The target was FtrB, a transcriptional activator from Alphaproteobacteria, and the sequence used may represent one domain of it. The site lay near the C-terminus, where an arginine-rich helix and a neighboring loop faced a helical minibinder of 66 residues. All structures and binding outcomes described here were predicted by computer rather than measured.

Target sequence: MYPEIVALFDDAQTTCLAKGQVLFRNAEPVRSMFIVEEGSVELVRHARSGTRLVLSRVRPGNVLAEASAYAKVYHCDGVSLSRSRVKRVPVSEFQQKLTSNADLQYVWAKALAHELQAARMNAEVRTLRTVAEKVDVWLESNKSLPPRGELQVLAQVLGVTREALYRELAKRRA

Starting binder sequence: MTEIQRILKEMLKQPLAEGLAIMKILAEDGVLDTEEDRQEAIQYMRDNAGPERFEAHMALLRKLYQ

Backbone model:
């Protein structure tokens, strides 16, 4: 996330989360914007089938559920994946700071445009037929595999199981 | 069935050389960083692999986490 946006949380209230603790739930009224300071938080929805869908894993330095700045309710659950610290600000204060500073509003819009571009690329990759094709396209757009502990996130982005991704990567080393 | 067990089930379906390579990948990704997760993996392999295959995976695990 851009430093100018991170700075909006400099004096924010800190909340500590235990592993598996829910920060907010789908359909709950939006009262706060959050940024992850330590640990990680997953954004999750439950399909009608009951399937748990992980939409995103949010790492330190990033805002949670950015669309909440423009919605009345959260559209997903925010669930801590590990022991985490998040900062929160009132959503009205967050909105007011953006509307009072055109340069900051521009930076925020740029951040949202980048997230949209990434989401469109991820959707396109999911239409490919094989794990190998998906990994190849991802590597063409990126220099290397994700950092340690983030292959689960890559598997989610590609729409494949973690075990299928590991098997493909192991084949490439053999 | 846990996520670790699902990964290891797929690993044990592969020929040994591929299985060892898969184990290196999942270890590098931090899947086995905690002692609890390593013990879960050891127990699953003990229960589901033949003795020779189990020992091959254990030898690698000991190398990775000495």
């Amino acid at each position: 996330m851009y430093p100018e946006i991170v700075a909006l949380f400099d004096d924010a209230q800190t909340t500590c989360l235990a592993k598996g603790q829910v920060l907010f739930r789908n359909a709950e009224p939006v009262r706060s914007m959050f940024i992850v300071e330590e640990g990680s938080v997953e954004l999750v929805r439950h399909a009608r089938s009951g399937t748990r869908l992980v939409l995103s894993r949010v790492r330190p330095g990033n805002v949670l559920a950015e669309a909440s700045a423009y919605a009345k309710v959260y559209h997903c659950d925010g669930v801590s994946l590990s022991r985490s610290r998040v900062k929160r600000v009132p959503v009205s204060e967050f909105q007011q700071k953006l509307t009072s500073n055109a340069d900051l509003q521009y930076v925020w819009a740029k951040a949202l445009a980048h997230e949209l571009q990434a989401a469109r690329m991820n959707a396109e990759v999911r239409t490919l037929r094989t794990v190998a094709e998906k990994v190849d396209v991802w590597l063409e757009s990126n220099k290397s595999l994700p950092p340690r502990g983030e292959l689960q996130v890559l598997a989610q982005v590609l729409g494949v199981t973690r075990e299928a991704l590991y098997r493909e990567l192991a084949k490439r080393r053999a | 069935m846990t996520e670790i067990q699902r990964i290891l089930k797929e690993m044990l379906k592969q020929p040994l050389a591929e299985g060892l390579a898969i184990m290196k990948i999942l270890a590098e990704d931090g899947v086995l960083d905690t002692e609890e997760d390593r013990q879960e993996a050891i127990q699953y392999m003990r229960d589901n692999a033949g003795p020779e295959r189990f020992e091959a995976h254990m030898a690698l695990l000991r190398k990775l986490y000495q």

Each trial made one or more swaps in the template, meaning the best design up to that point, and was compared with it. Residues numbered up to 66 below belong to the binder, and all higher numbers belong to the target.

Trial 1 made K24E in the binder's second helix, where Lys24 had no lasting contact with the target. The sequence containing K24E was predicted to bind with about the same tightness, and the template was retained. Glu24 formed a salt bridge with target Arg173, and binder Ile22 gained contact with Tyr166. Exposed ion pairs compete with water, which may explain why the added bridge brought no clear benefit.

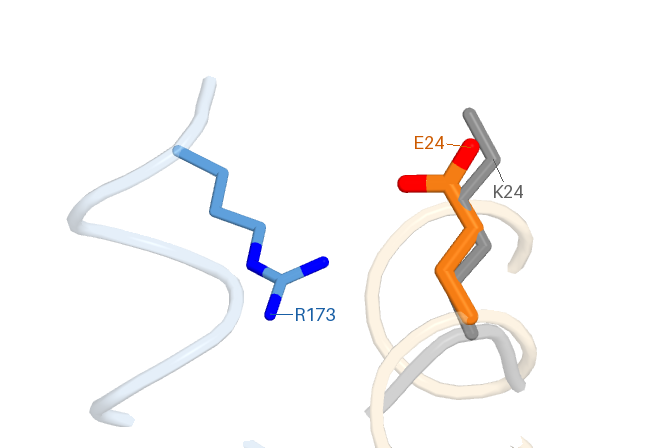
K24E is shown beside target Arg173, with the old side chain in gray, the new one in orange and the target residue in blue. In every panel, a dashed line is a polar contact in that particular model; the text counts only contacts that most of the models share.

Trial 2 made I25Y in the second helix, where Ile25 rested against target Tyr166, Leu169, Ala170 and Arg173. The swap made predicted binding worse and was dropped. The variant could not be placed reliably on the target, so its contacts were unknown. A long, flat tyrosine plausibly suited this largely nonpolar patch less well than a compact, branched isoleucine.

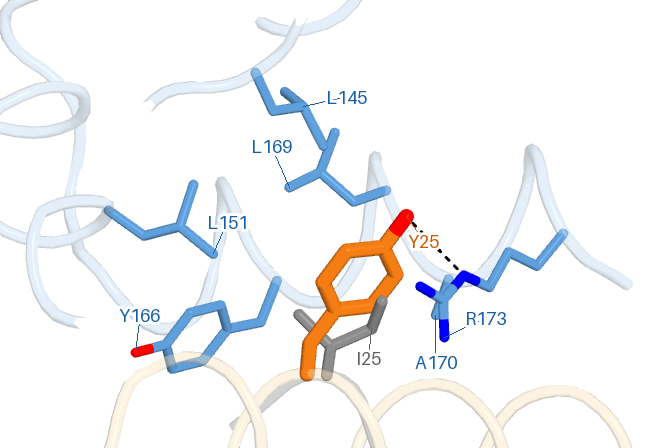
I25Y is shown among target Leu151, Tyr166, Leu169, Ala170 and Arg173.

Trial 3 combined E10N+E18R+I22V+D29L. Glu10, in the first helix, touched target Glu163 and paired with Arg167. In the second helix, Glu18 grazed Ala170 and Lys171, and Ile22 lay against Arg167 and Ala170. Asp29, at that helix's end, hydrogen-bonded to Tyr166 and to the backbone of Gly149, Glu150 and Leu151, and formed a salt bridge with Arg162. When introduced together, the swaps severely impaired predicted binding and were discarded. No dependable complex emerged. Leucine cannot make the side-chain hydrogen bonds of Asp29, making D29L a reasonable suspect, although it was not tested alone.

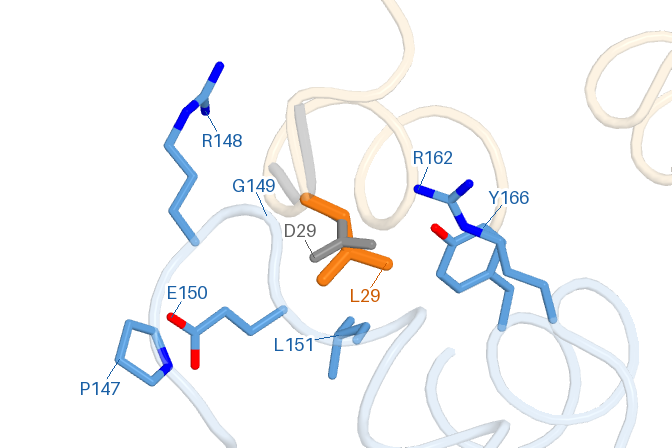
D29L is overlaid on the template's pose near target Gly149, Glu150, Leu151, Arg162 and Tyr166.

Trial 4 made D29F alone, replacing the aspartate that linked the target's loop backbone to Arg162 and Tyr166. The D29F variant was expected to bind far less strongly and was not kept. Its position on the target was uncertain, but the loss could be assigned to this one swap. The site probably required a small, charged hydrogen-bond acceptor, a role that a phenyl ring cannot fill.

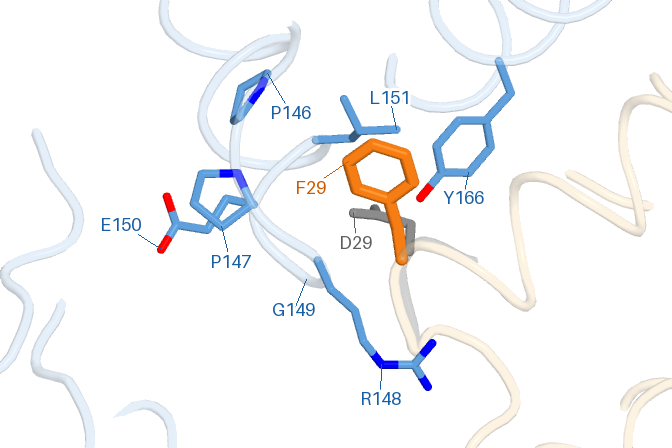
D29F is overlaid on the template's pose beside target Arg148, Gly149, Glu150, Leu151 and Tyr166.

Trial 5 combined E3L+E28A+D29N+G30E. Glu3, in the first helix, paired with target Arg162. Glu28 paired with Arg173 and made a backbone hydrogen bond to Arg148, Asp29 held its polar network, and Gly30 in the following loop brushed Arg148. Predicted binding by the variant trailed far behind that of the template, which stayed in place. No trustworthy arrangement was obtained. Removing acidic partners of the target's arginines was a likely cause, though losing a flexible loop glycine could also have contributed.

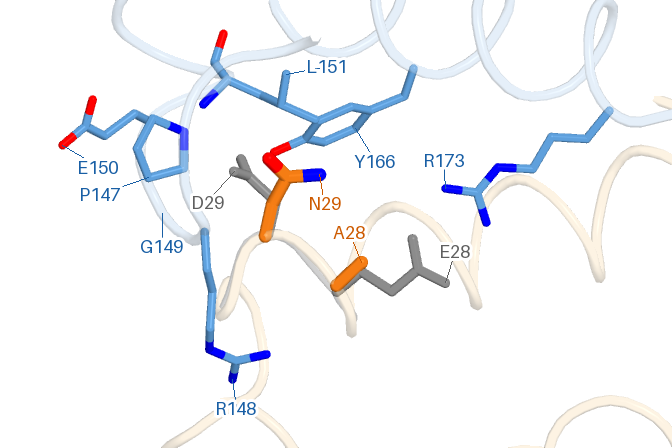
D29N and E28A are overlaid on the template's pose near target Arg148, Gly149, Leu151, Tyr166 and Arg173.

Trial 6 made I22Y, at the second-helix position that contacted target Arg167 and Ala170. The variant was computed to be a tighter binder and became the template. Tyr22 kept those contacts and also reached Tyr166, while binder Glu18 settled against Ala174. The broad ring probably covered more of the target helix, where aromatic and arginine side chains both make good partners for tyrosine.

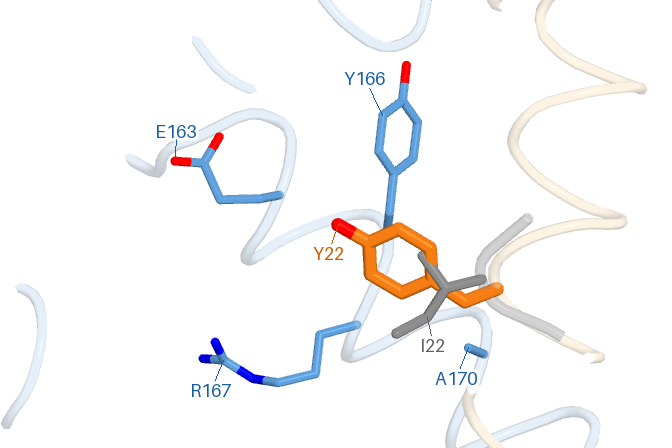
I22Y is shown with target Glu163, Tyr166, Arg167 and Ala170.

Trial 7 combined E3D+K24E. Glu3 formed a salt bridge with target Arg162, whereas Lys24 only skimmed Arg173. The sequence containing both swaps was predicted to bind more tightly and was carried forward. The shorter Asp3 lost the bridge and hardly reached Arg162, but Glu24 lay against Arg173 and paired with it, and binder Ala21 also gained contact with that arginine. Placing an opposite charge beside Arg173 may have helped. However, K24E alone had been neutral before Tyr22 was present, and E3D was not isolated, so neither could take the credit.

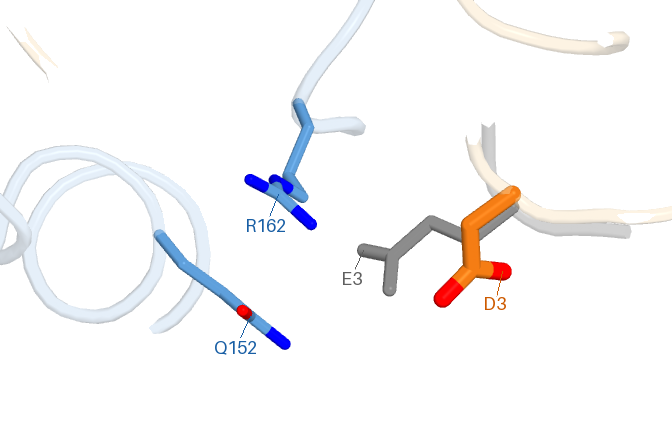
E3D is shown with target Gln152 and Arg162.

Trial 8 combined R6L+E10K+A21Y+Y22L. In the first helix, Arg6 paired with target Glu163 and Glu10 with Arg167. In the second, Ala21 sat against Ala170, Arg173 and Ala174, and Tyr22 covered Tyr166, Arg167 and Ala170. The set made modelled binding much worse and was rejected. With no reliable structure, the possible causes could not be separated: lost salt bridges, repulsion between Lys10 and Arg167, crowding by Tyr21, or removal of the ring at position 22.

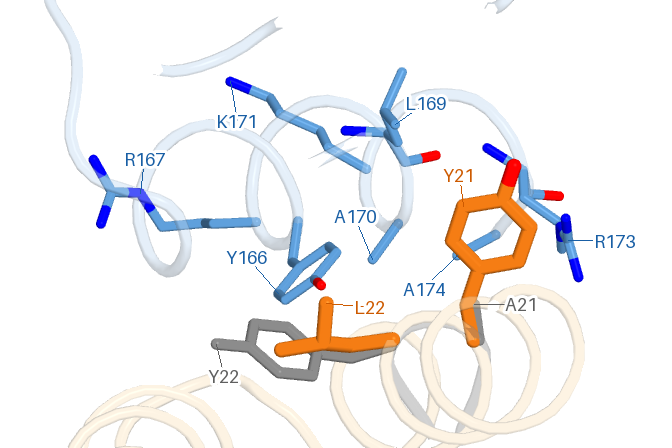
A21Y and Y22L are overlaid on the template's pose along target Tyr166, Arg167, Ala170, Arg173 and Ala174.

Trial 9 made I25V, shortening the side chain that met target Tyr166, Leu169, Ala170 and Arg173. When introduced into the template, I25V impaired predicted binding, so isoleucine stayed. Val25 kept the other contacts but no longer reached Arg173. Binder Glu18 also lost its contact with Ala174, although Asp3 gained a salt bridge with Arg162. Since both a smaller and a larger residue had fared worse, the patch appeared closely matched to isoleucine.

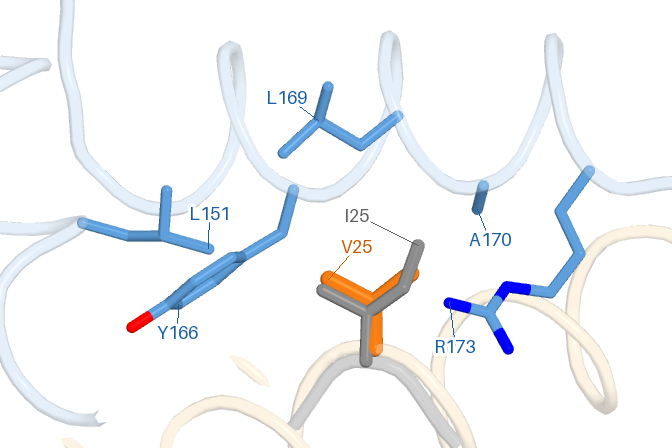
I25V is shown among target Leu151, Tyr166, Leu169, Ala170 and Arg173.

Trial 10 combined I7L+E10S in the first helix. Ile7 touched target Tyr166, while Glu10 contacted Glu163 and paired with Arg167. Computed binding by the variant resembled that of the template, and the swaps were not adopted. Leu7 spread across Arg162, Glu163 and Tyr166, and Ser10 stayed against Glu163 while hydrogen-bonding to Arg167. Wider packing may have offset the lost salt bridge, or both changes may have mattered little.

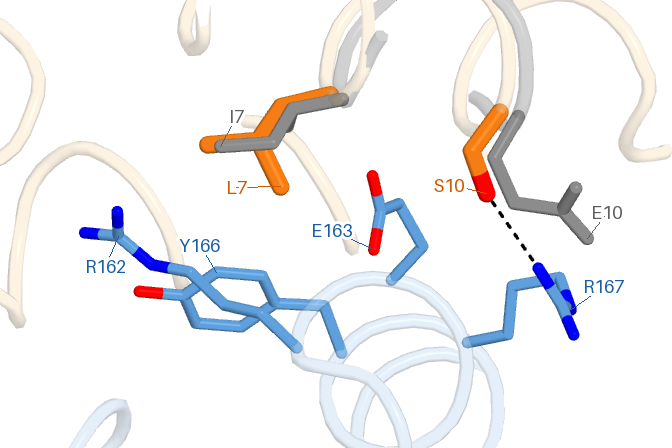
I7L and E10S are shown with target Arg162, Glu163, Tyr166 and Arg167.

Trial 11 made A17L near the start of the second helix, where Ala17 had only a glancing contact with target Ala174. Predicted binding by the A17L variant was close to that of the template, which was retained. Leu17 was just as marginal a contact, suggesting that the position lay too far toward the rim for added nonpolar bulk to be buried.

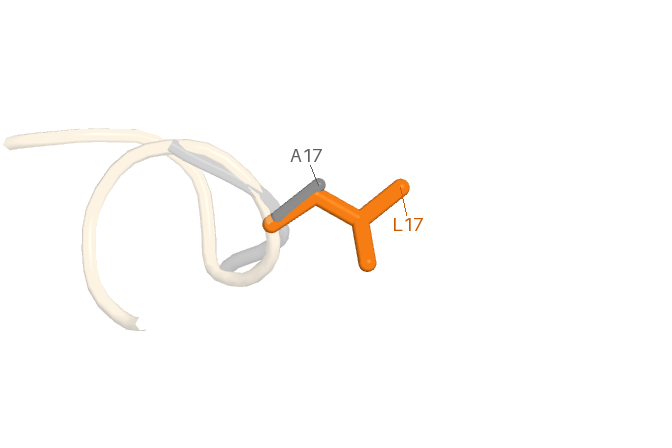
A17L is shown with no target residue near enough to be drawn.

Trial 12 combined E18L+Y22F+E24W+I25R along the second helix. Glu18 contacted target Lys171 and Ala174, Tyr22 covered Tyr166, Arg167 and Ala170, Glu24 paired with Arg173, and Ile25 filled the patch around Leu169. The variant was predicted to be a far looser binder and was set aside. Its binding geometry remained unresolved. Arg25 would put a positive charge in a nonpolar spot near Arg173 just as the acid at position 24 was removed, a plausible penalty that the grouped swaps could not confirm.

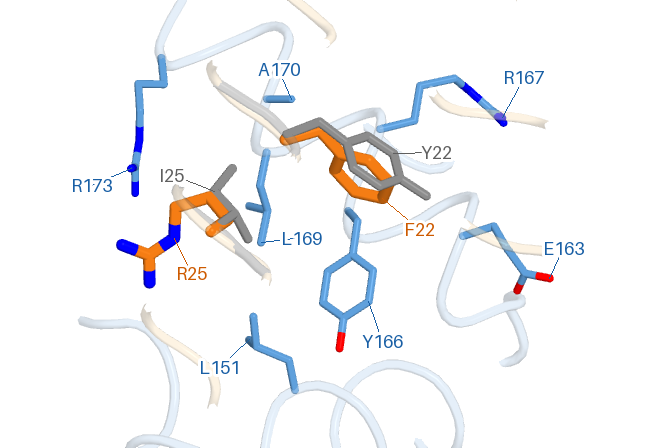
I25R and Y22F are overlaid on the template's pose near target Tyr166, Arg167, Leu169, Ala170 and Arg173.

Trial 13 combined I7L+E10S+L26M+V31P. Ile7 in the first helix, Leu26 in the second and Val31 in the following loop all touched target Tyr166, while Glu10 contacted Glu163 and paired with Arg167. The sequence containing these swaps was modelled as binding more tightly and became the template. Leu7 and Ser10 made the same contacts as in trial 10, Met26 and Pro31 both stayed against Tyr166, and Asp29 regained the salt bridge with Arg162 seen in the starting design. Because I7L+E10S had been neutral on the same template, the gain probably depended on L26M, V31P or both, perhaps together with that pair. Flexible methionine may have fitted the ring better, and proline may have steadied the loop beside Asp29.

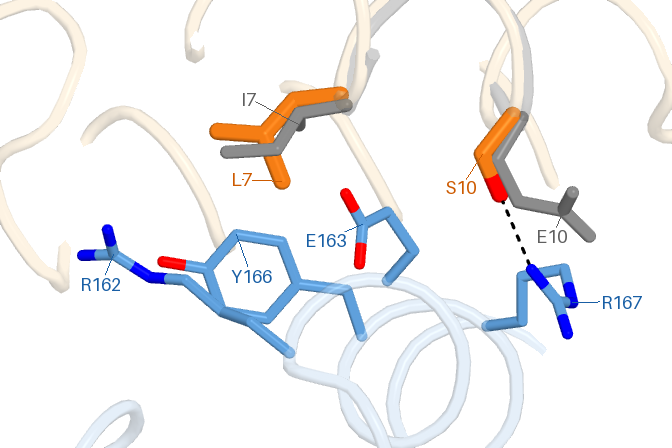
I7L and E10S are shown facing target Arg162, Glu163, Tyr166 and Arg167.

Trial 14 made M26Y, where Met26 leaned on target Tyr166. The swap made predicted binding far worse, and methionine was kept. Tyr26 still touched Tyr166, but binder Pro31 no longer did, and Ala27 lost a backbone hydrogen bond to Arg148. A rigid ring, in a space that had accepted leucine and methionine, probably pushed the end of the helix and its loop away from the target.

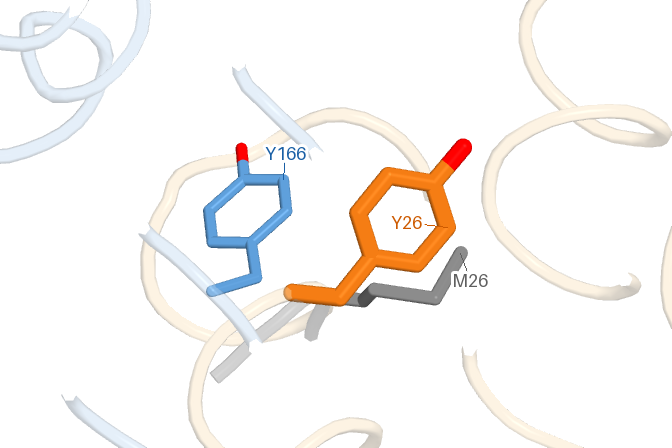
M26Y is shown beside target Tyr166.

Trial 15 combined A17P+I25Y+R46K+P51K. Ala17 lay at the edge of target Ala174, and Ile25 met Tyr166, Leu169, Ala170 and Arg173. Arg46 and Pro51, in the third and fourth helices, had no persistent target contacts. When introduced together, the swaps impaired computed binding and were dropped. Tyr25 hydrogen-bonded to Arg173 and kept Leu169 and Ala170 but lost Tyr166, while Pro17 remained peripheral and both lysines stayed off the interface. I25Y was the likeliest cause, in line with trial 2, although effects of the other swaps on the fold could not be excluded.

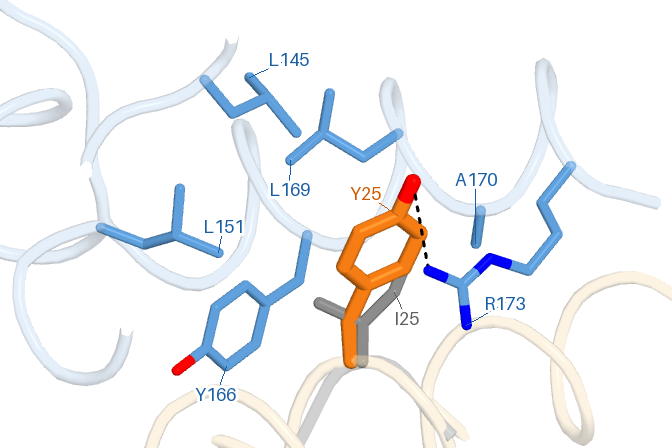
I25Y is shown with target Leu151, Tyr166, Leu169, Ala170 and Arg173.

Trial 16 combined R6N+L7R+Y22N+D29N. Arg6 lightly brushed target Glu163, Leu7 contacted Arg162, Glu163 and Tyr166, Tyr22 lay over Tyr166 and Arg167, and Asp29 bonded to the loop backbone, Arg162 and Tyr166. The variant was expected to bind far less strongly and was not adopted. No credible placement was found. The swaps removed packing around Tyr166 and made the binder more positive near Arg162, and either could have explained the loss.

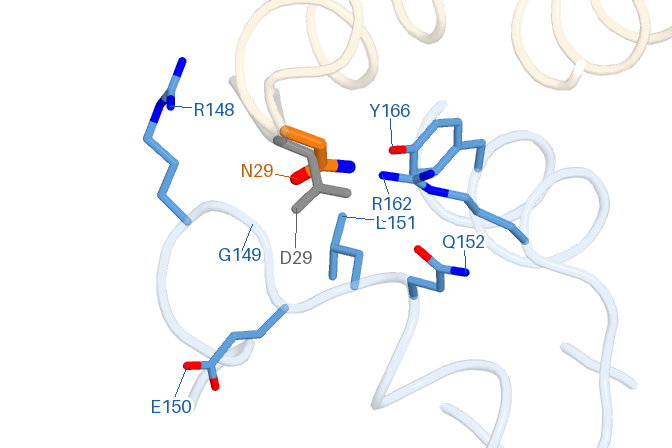
D29N is overlaid on the template's pose near target Gly149, Glu150, Leu151, Arg162 and Tyr166.

The best design overall was that of trial 13. It carried E3D+I7L+E10S+I22Y+K24E+L26M+V31P, ranked far above the start in predicted binding, and had a confidently modelled interface.

Final binder sequence: MTDIQRLLKSMLKQPLAEGLAYMEIMAEDGPLDTEEDRQEAIQYMRDNAGPERFEAHMALLRKLYQ

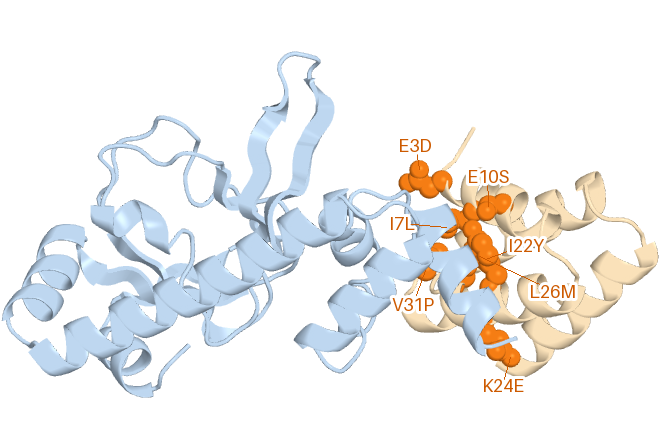
The whole final complex is shown with the target in pale blue, the binder in pale orange and the side chains that differ from the start as orange spheres.

Taken together, the predictions favored a binder that surrounded target Tyr166 with well-fitted nonpolar side chains and offered acids to the nearby arginines. Asp29 served as the polar anchor, joining the backbone of target Gly149, Glu150 and Leu151 to Arg162 and Tyr166. Every variant that replaced it fared far worse, though only phenylalanine was tested alone. Position 25 favored isoleucine over both valine and tyrosine, while position 22 benefited from tyrosine, the only swap to improve predicted binding by itself. Leu7, Met26 and Pro31 completed the packing around Tyr166, and the small Ala21 sat close against the target helix.

Around this core, the favored design presented Glu24 and Glu28 to target Arg173, Asp33 to Arg148, and a hydrogen-bonding Ser10 to Arg167, although the separate value of each was not established. The predictions argued against aromatic rings at positions 25, 26 and 29 and against shortening Ile25. Less directly, they disfavored stripping several acids at once or adding positive charge opposite the target's arginines, and they showed no benefit from extra bulk at peripheral position 17.